The target was a SAM-dependent methyltransferase from Bacillota.

Target sequence: MKEFRLSPRLYAIARAAESGRHIVDVGTDHGYIPVWLALRGQTERITATDIRPGPLERAMRSAEAHGVESRIRFVLCDGLSYDGASAADSVIIAGMGGETIISILAGAPWTKSGTRLILQPQTRQDELCVWLAGEGYPLDGAVLAEDAGRLYAIISAHGDGVSRRPVFIEDVLAENRDPLLPCWLDARIAVLQKAAGGLALARSGTDGLWVGGRLQRLQSIREGI

Starting minibinder sequence: SEVEEAIREALEEFERIAAKHPQFQEKLEFLQREAANPDQDPEEVLFVIIAYLRSPRIQLALQ

Predicted structure:
């Protein structure tokens, strides 16, 4: 049997989740994280979900190829909408836009009772962080993974249902002194500078204050390293 | 000051939202406590209020 190896992005997600006892991988896509967890042998229950049959069938085949199909529950469902989902102590939602992550969590309010979250947003990361803070999902950590020349942020959080001030990915990365933080900040600043230039045509004062505030915050952190 | 006036205006907007949408009342109370805290940097307080006004759930309520 060939040695099973995760990509840097998937490995960072799996390592963030690995201490969970009952882990759900939402939108599992090929099932590589569930297979890795099953081969490690320390996770009590593993559920792999996908909204589409094709990706879920690929996940089943991956598990079969590694002899762990009996250790993984495969569920065709939307997000966390399946019987017994609330038994999970850890939920992975990765490779999705921030708005999709919000939609999945909004549909699963039981996650506000101490559930651990491992999130990897592809887009709208700032909006996700604001929503998490407002709905009572404090950030516990963040790491960066470089994969095929792109940086991915993996966020660890948990749900306690208590509203608080937003904490953004860069805030947690700065606290942890992540070695990829300068690259992350430079990329984020460039995006916001372009947005600020476009908002010279601004239609709303709150959009301008938002972009300016985010840019100032990122630049302040960048200057301090 | 200019920042303190901006805070009052932003809170008034949030108050109007919370008056129409009771699910935001707890967030309003949090923001009011932050704004009343003399140990807080006023620019940070303003940014927090603006961040909440921009959230997807608040933006839907404005429609």
């Amino acid at each position: 049997m060939k040695e099973f190896r995760l990509s840097p992005r998937l490995y960072a997600i799996a390592r963030a989740a690995e201490s969970g006892r009952h882990i759900v991988d939402v939108g599992t896509d090929h099932g590589y994280i569930p297979v890795w967890l099953a081969l490690r042998g320390q996770t009590e229950r593993i559920t792999a979900t996908d909204i589409r049959p094709g990706p879920l069938e690929r996940a089943m085949r991956s598990a079969e190829a590694h002899g762990v199909e009996s250790r993984i529950r495969f569920v065709l469902c939307d997000g966390l909408s399946y019987d017994g989902a609330s038994a999970a102590d850890s939920v992975i939602i990765a490779g999705m836009g921030g708005e999709t992550i919000i939609s999945i969590l909004a549909g699963a309010p039981w996650t506000k009772s101490g559930t651990r979250l491992i999130l990897q947003p592809q887009t709208r990361q700032d909006e996700l962080c604001v929503w998490l803070a407002g709905e009572g999902y404090p950030l516990d950590g963040a790491v960066l993974a470089e994969d095929a020349g792109r940086l991915y942020a993996i966020i660890s959080a948990h749900g306690d249902g208590v509203s608080r001030r937003p904490v953004f990915i860069e805030d947690v990365l700065a606290e942890n002194r992540d070695p990829l933080l300068p690259c992350w900040l430079d990329a984020r600043i460039a995006v916001l500078q372009k947005a600020a230039g476009g908002l010279a045509l601004a239609r709303s004062g709150t959009d301008g204050l938002w972009v300016g505030g985010r840019l100032q915050r990122l630049q302040s952190i960048r200057e301090g390293i | 000051s200019e920042v303190e006036e901006a805070i009052r205006e932003a809170l008034e907007e949030f108050e109007r939202i919370a008056a129409k949408h009771p699910q935001f009342q707890e967030k309003l109370e949090f923001l009011q406590r932050e704004a009343a805290n003399p140990d807080q940097d006023p620019e940070e307080v303003l940014f927090v209020i603006i961040a909440y006004l921009r959230s997807p759930r608040i933006q839907l309520a404005l429609q």

All structures were computed, and every effect on binding reflects a model's assessment of the predicted interface rather than a measurement.

## Variant 1: position 51

The binder substitution A51->V greatly improved predicted binding. The starting design could not be placed reliably on the target, whereas V51, in the binder's third helix, rested against target residues E127, V130 and W131. Its extra methyl groups probably filled a largely nonpolar patch that alanine covered poorly. This variant became the template, the design on which further substitutions were made and against which they were judged.

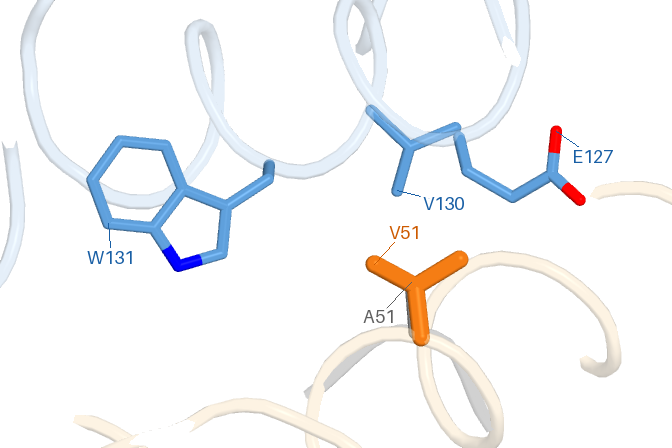
A51->V beside target E127, V130 and W131, with the old binder laid onto the new pose (old side chain gray, new orange, target blue). These views use one predicted model apiece and draw its polar contacts as dashes; the description keeps to bonds found in a majority of the models.

## Variant 2: positions 3, 52 and 62

With V3->I, Y52->F and L62->K, predicted binding was essentially unchanged, and the template was kept. Lacking the hydroxyl, F52 lost tyrosine's hydrogen bonds to the target backbone at W131, G134 and E135, but still lay against those residues and added V130. In the first helix, I3 lost valine's contact with target L209, while position 62 stayed clear of the interface. Gains elsewhere, including a hydrogen bond from binder D41 to target W210, may have offset the losses.

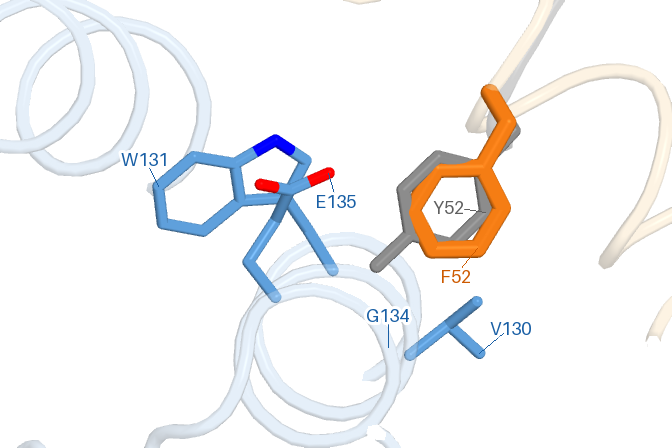
Y52->F with target V130, W131, G134 and E135.

## Variant 3: positions 3, 47, 52 and 54

Computed binding fell sharply with V3->T, F47->L, Y52->L and R54->L, leaving no dependable model of the complex. In the template, binder F47 sat among target D126, E127, V130, F168, W210 and R214, and binder R54 formed a salt bridge with target D207. Leucine may have fitted the first site poorly and could not supply the charge for the second, but the separate effects were unresolved.

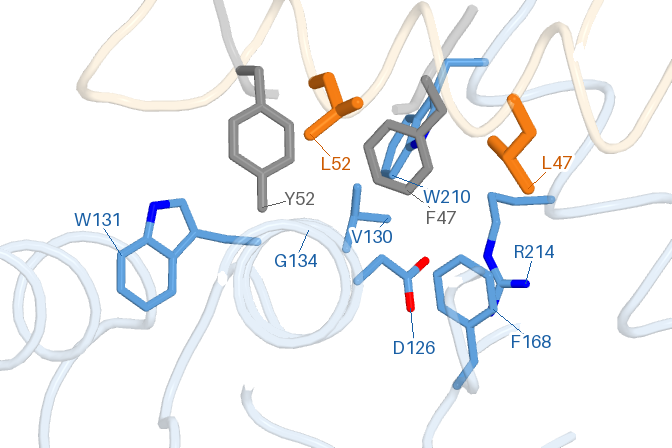
F47->L and Y52->L with target V130, W131, F168, W210 and neighbours.

## Variant 4: position 7

I7->V made the binder much less likely to bind, by the model. Neither side chain touched the target consistently, so the contacts did not explain the result. The missing carbon may have loosened the first helix's packing within the binder.

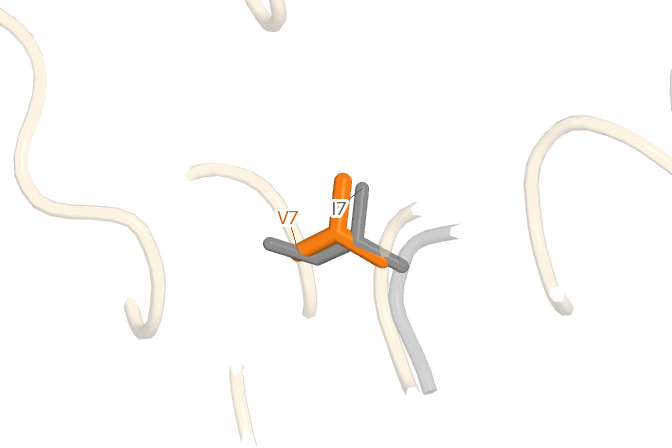
I7->V, with no target residue close enough to be drawn.

## Variant 5: positions 2, 54 and 55

The predicted effect of E2->D, R54->A and S55->M was strongly negative, and the binder's placement became uncertain. Alanine removed the charge that paired with target D207, and aspartate shortened a side chain that had reached target L209. Methionine added bulk to a loop where serine had only grazed target W131. Any of these could have contributed.

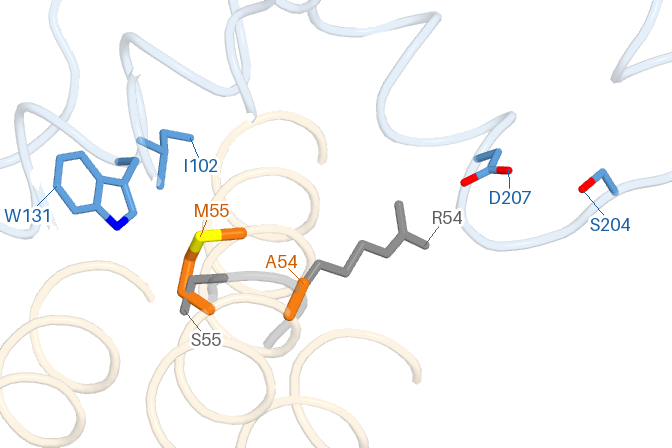
S55->M and R54->A with target I102, W131, S204 and D207.

## Variant 6: positions 2, 56 and 57

Together, E2->N, P56->G and R57->Y were predicted to diminish binding severely. Binder P56, in the fourth helix, had leaned on target I102, S103 and A106. Glycine lost these contacts and probably made the backbone more flexible. N2 no longer reached target L209, and neither did binder V3. Y57 settled against target W131 and E135, where arginine had only brushed E135, but this evidently did not compensate.

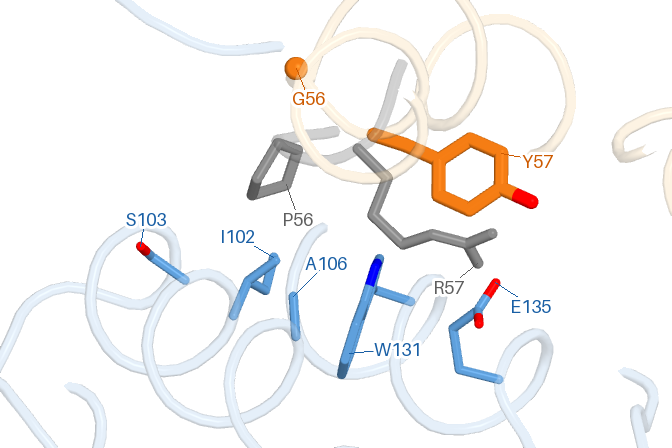
P56->G and R57->Y with target I102, S103, A106, W131 and E135.

## Variant 7: position 30

F30->N alone greatly reduced predicted binding, and no reliable pose remained. From the binder's second helix, F30 had covered S163 and R164 in a target loop. The result suggested that this spot benefits from a broad nonpolar face, which the small, polar asparagine lacks, although the ring may also have supported the binder's fold.

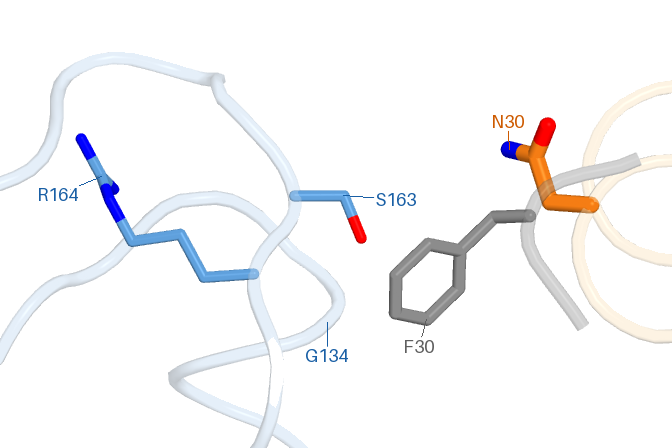
F30->N with target G134, S163 and R164.

## Variant 8: positions 43, 46, 50 and 56

Computed binding dropped steeply after E43->D, L46->Y, I50->E and P56->S, and the model could not settle on a complex. Binder E43, L46 and I50 had lined the third helix opposite a target helix, meeting G213, T206 with L209, and T206, respectively. Glutamate at position 50 plausibly put an unfavorable charge near target D207, while serine removed the proline ring beside target I102. No substitution was tested separately.

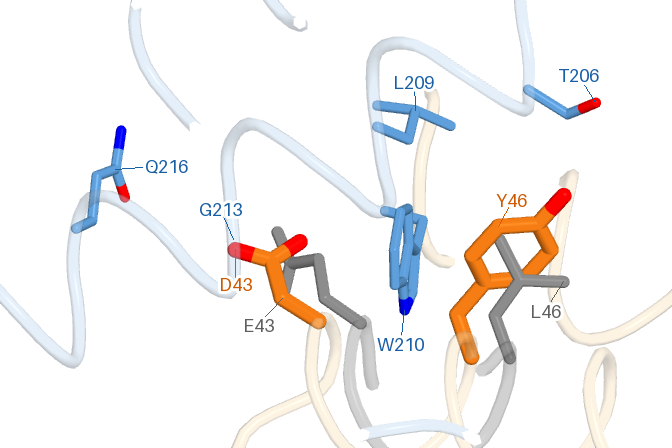
L46->Y and E43->D with target T206, L209, W210, G213 and Q216.

## Variant 9: positions 47, 54 and 56

The variant carrying F47->Y, R54->K and P56->L was far less likely to bind, by the model. The binder shifted, and Y47 hydrogen-bonded to target D126 but left E127 and V130, perhaps displaced by its hydroxyl. K54 lay against target E127 and W210 instead of pairing with D207, so retaining the charge had not preserved the salt bridge. L56 lost the proline's contacts.

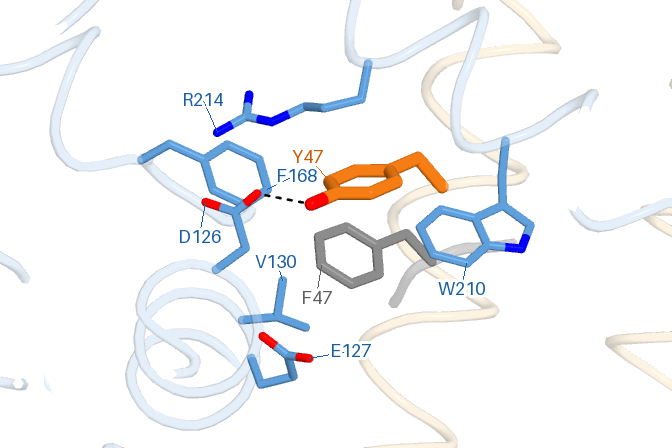
F47->Y with target D126, E127, V130, F168, W210 and R214.

## Variant 10: positions 30, 46, 47 and 55

Predicted binding was much reduced by F30->N, L46->F, F47->Y and S55->F. In a shifted pose, Y47 moved toward target G213 and R217 and hydrogen-bonded to R214, abandoning D126, E127, V130 and W210. N30 lost the target loop, F46 kept target L209 but not T206, and F55 rested on target W131. Since F30->N had been damaging alone, the outcome said little about the new aromatic residues.

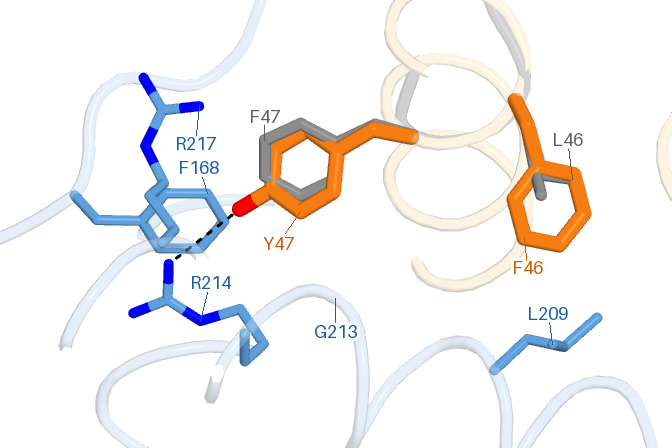
F47->Y and L46->F with target F168, L209, G213, R214 and R217, the old binder laid onto the new pose.

## Variant 11: positions 30, 34 and 48

F30->W, E34->D and V48->Y had a large negative predicted effect, with no trustworthy placement of the binder. Binder V48 had fitted against target V130 and P166, where tyrosine was probably too large. Tryptophan may likewise have crowded target S163 and R164. The shortened residue 34 had previously made only marginal contact with target R165.

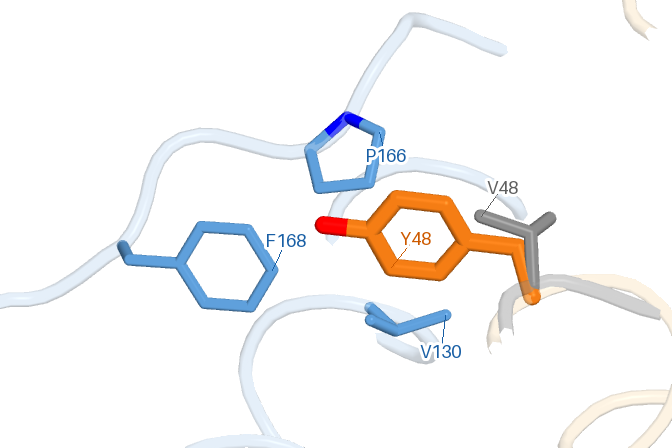
V48->Y with target V130, P166 and F168, the variant laid onto the template's pose.

## Variant 12: position 37

With N37->D, computed binding went down substantially. This binder loop residue had no consistent target contact in either form. Elsewhere, binder F47 lost touch with target F168 and R214, while binder E43 gained a hydrogen bond to the backbone of target G213. The added charge may have acted indirectly, but the local contacts offered no explanation.

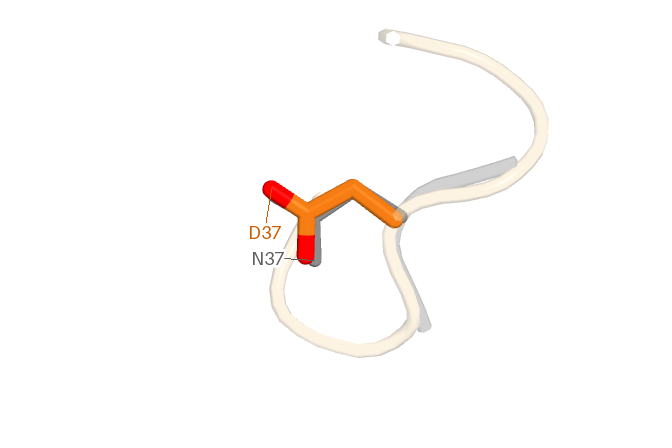
N37->D, with no target residue near enough to be shown.

## Variant 13: positions 46, 47 and 50

The combination of L46->N, F47->W and I50->F was predicted to diminish binding greatly and left the pose undetermined. Asparagine replaced a nonpolar contact with target T206 and L209. Tryptophan and phenylalanine added bulk on adjacent helical turns, and may have kept the third helix from seating against the target.

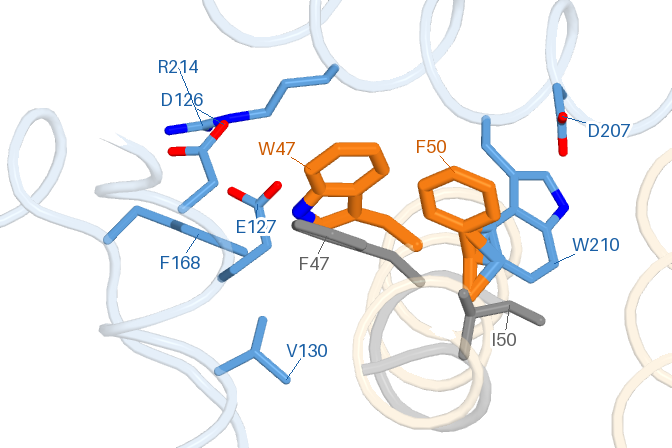
F47->W and I50->F with target V130, F168, D207, W210 and neighbours.

## Variant 14: positions 43, 46, 54 and 56

After E43->Y, L46->F, R54->N and P56->A, predicted binding was far weaker. Both new rings kept their predecessors' contacts, with Y43 adding target L209 and F46 adding target W210. However, N54 and A56 lost their hold on the target, and binder I50 parted from target T206. The added aromatic surface apparently could not replace the salt bridge and the proline's fit.

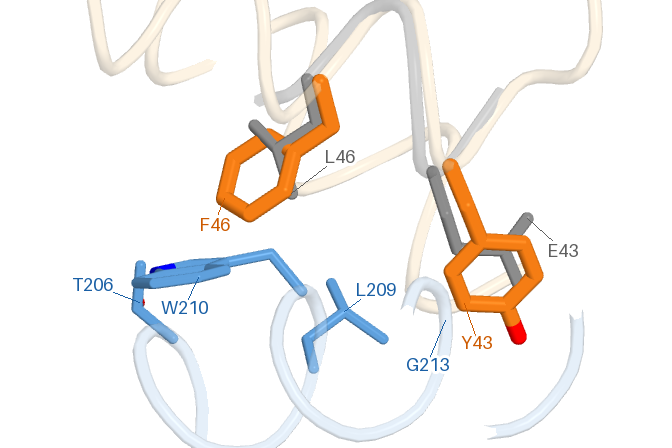
L46->F and E43->Y with target T206, L209, W210 and G213.

## Variant 15: positions 12, 40 and 47

E12->A, Q40->A and F47->M were predicted to boost binding. M47 retained all of phenylalanine's partners, including target V130, F168 and W210, perhaps because its flexible, nonpolar chain adapted to the site. In the binder loop, A40 gave up glutamine's hydrogen bond to target R165, while binder E44 gained contact with target P166. Position 12 lay outside the interface. The gain could not be assigned to one substitution, and all were carried into the new template.

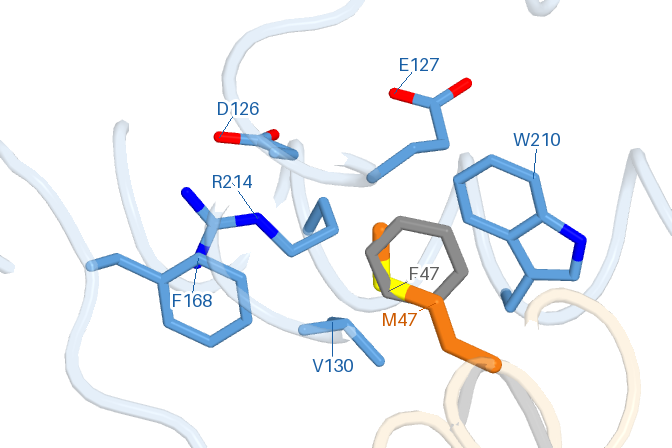
F47->M with target D126, E127, V130, F168, W210 and R214.

## Variant 16: positions 37, 41, 52 and 57

Computed binding went up with N37->D, D41->V, Y52->S and R57->Q, and this variant became the template. D37 formed a salt bridge with target R165, which asparagine had only skimmed. Q57 hydrogen-bonded to target E135, possibly making up for S52, which lost all of tyrosine's contacts. Position 41 remained off the target. Because N37->D alone had been unfavorable in the earlier template, its effect seemed to depend on neighbouring changes, perhaps including removal of the nearby D41 charge.

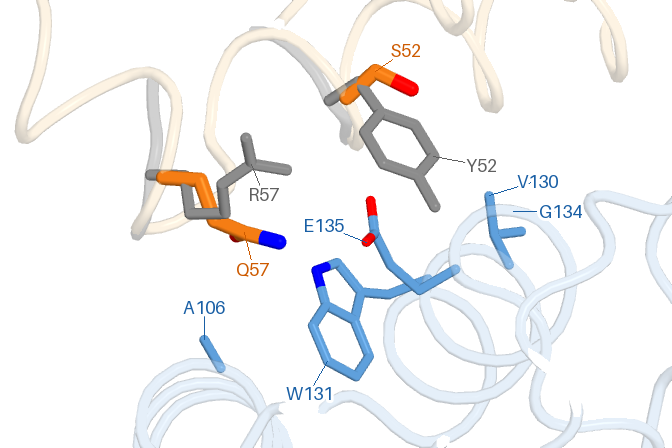
Y52->S and R57->Q with target A106, V130, W131, G134 and E135.

## The resulting design

Variant 16 was the best design overall, with a confidently modelled interface and far better predicted binding than the start. It combined A51->V, E12->A, Q40->A, F47->M, N37->D, D41->V, Y52->S and R57->Q.

Final sequence: SEVEEAIREALAEFERIAAKHPQFQEKLEFLQREAADPDAVPEEVLMVIIVSLRSPQIQLALQ

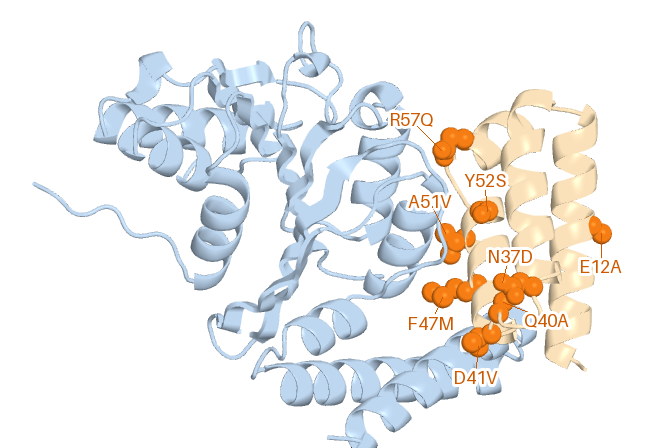
The final complex, with the target pale blue, the binder pale orange and side chains differing from the start as orange spheres.

## What the target favored

The predictions favored an interface centered on the binder's third helix, carrying nonpolar side chains of moderate size. Binder V51, against target E127, V130 and W131, gave the only isolated gain. Methionine or phenylalanine at position 47 suited the site around target V130, F168 and W210, supported by binder V48 against target P166 and binder L46 and I50 against target T206.

Around this center, the preferred designs kept binder F30 on target S163 and R164, binder P56 on target I102 and A106, and binder R54 paired with target D207. The final design also offered acidic E34 and D37 to target R165, and K27 and Q57 to target E135. An aromatic residue at binder position 52 was dispensable in that setting.

The predictions argued most directly against F30->N and I7->V, and against N37->D made alone. Replacing R54 or P56, enlarging positions 46, 48 or 50, or putting leucine, tyrosine or tryptophan at 47 also accompanied large predicted losses, though always alongside other substitutions.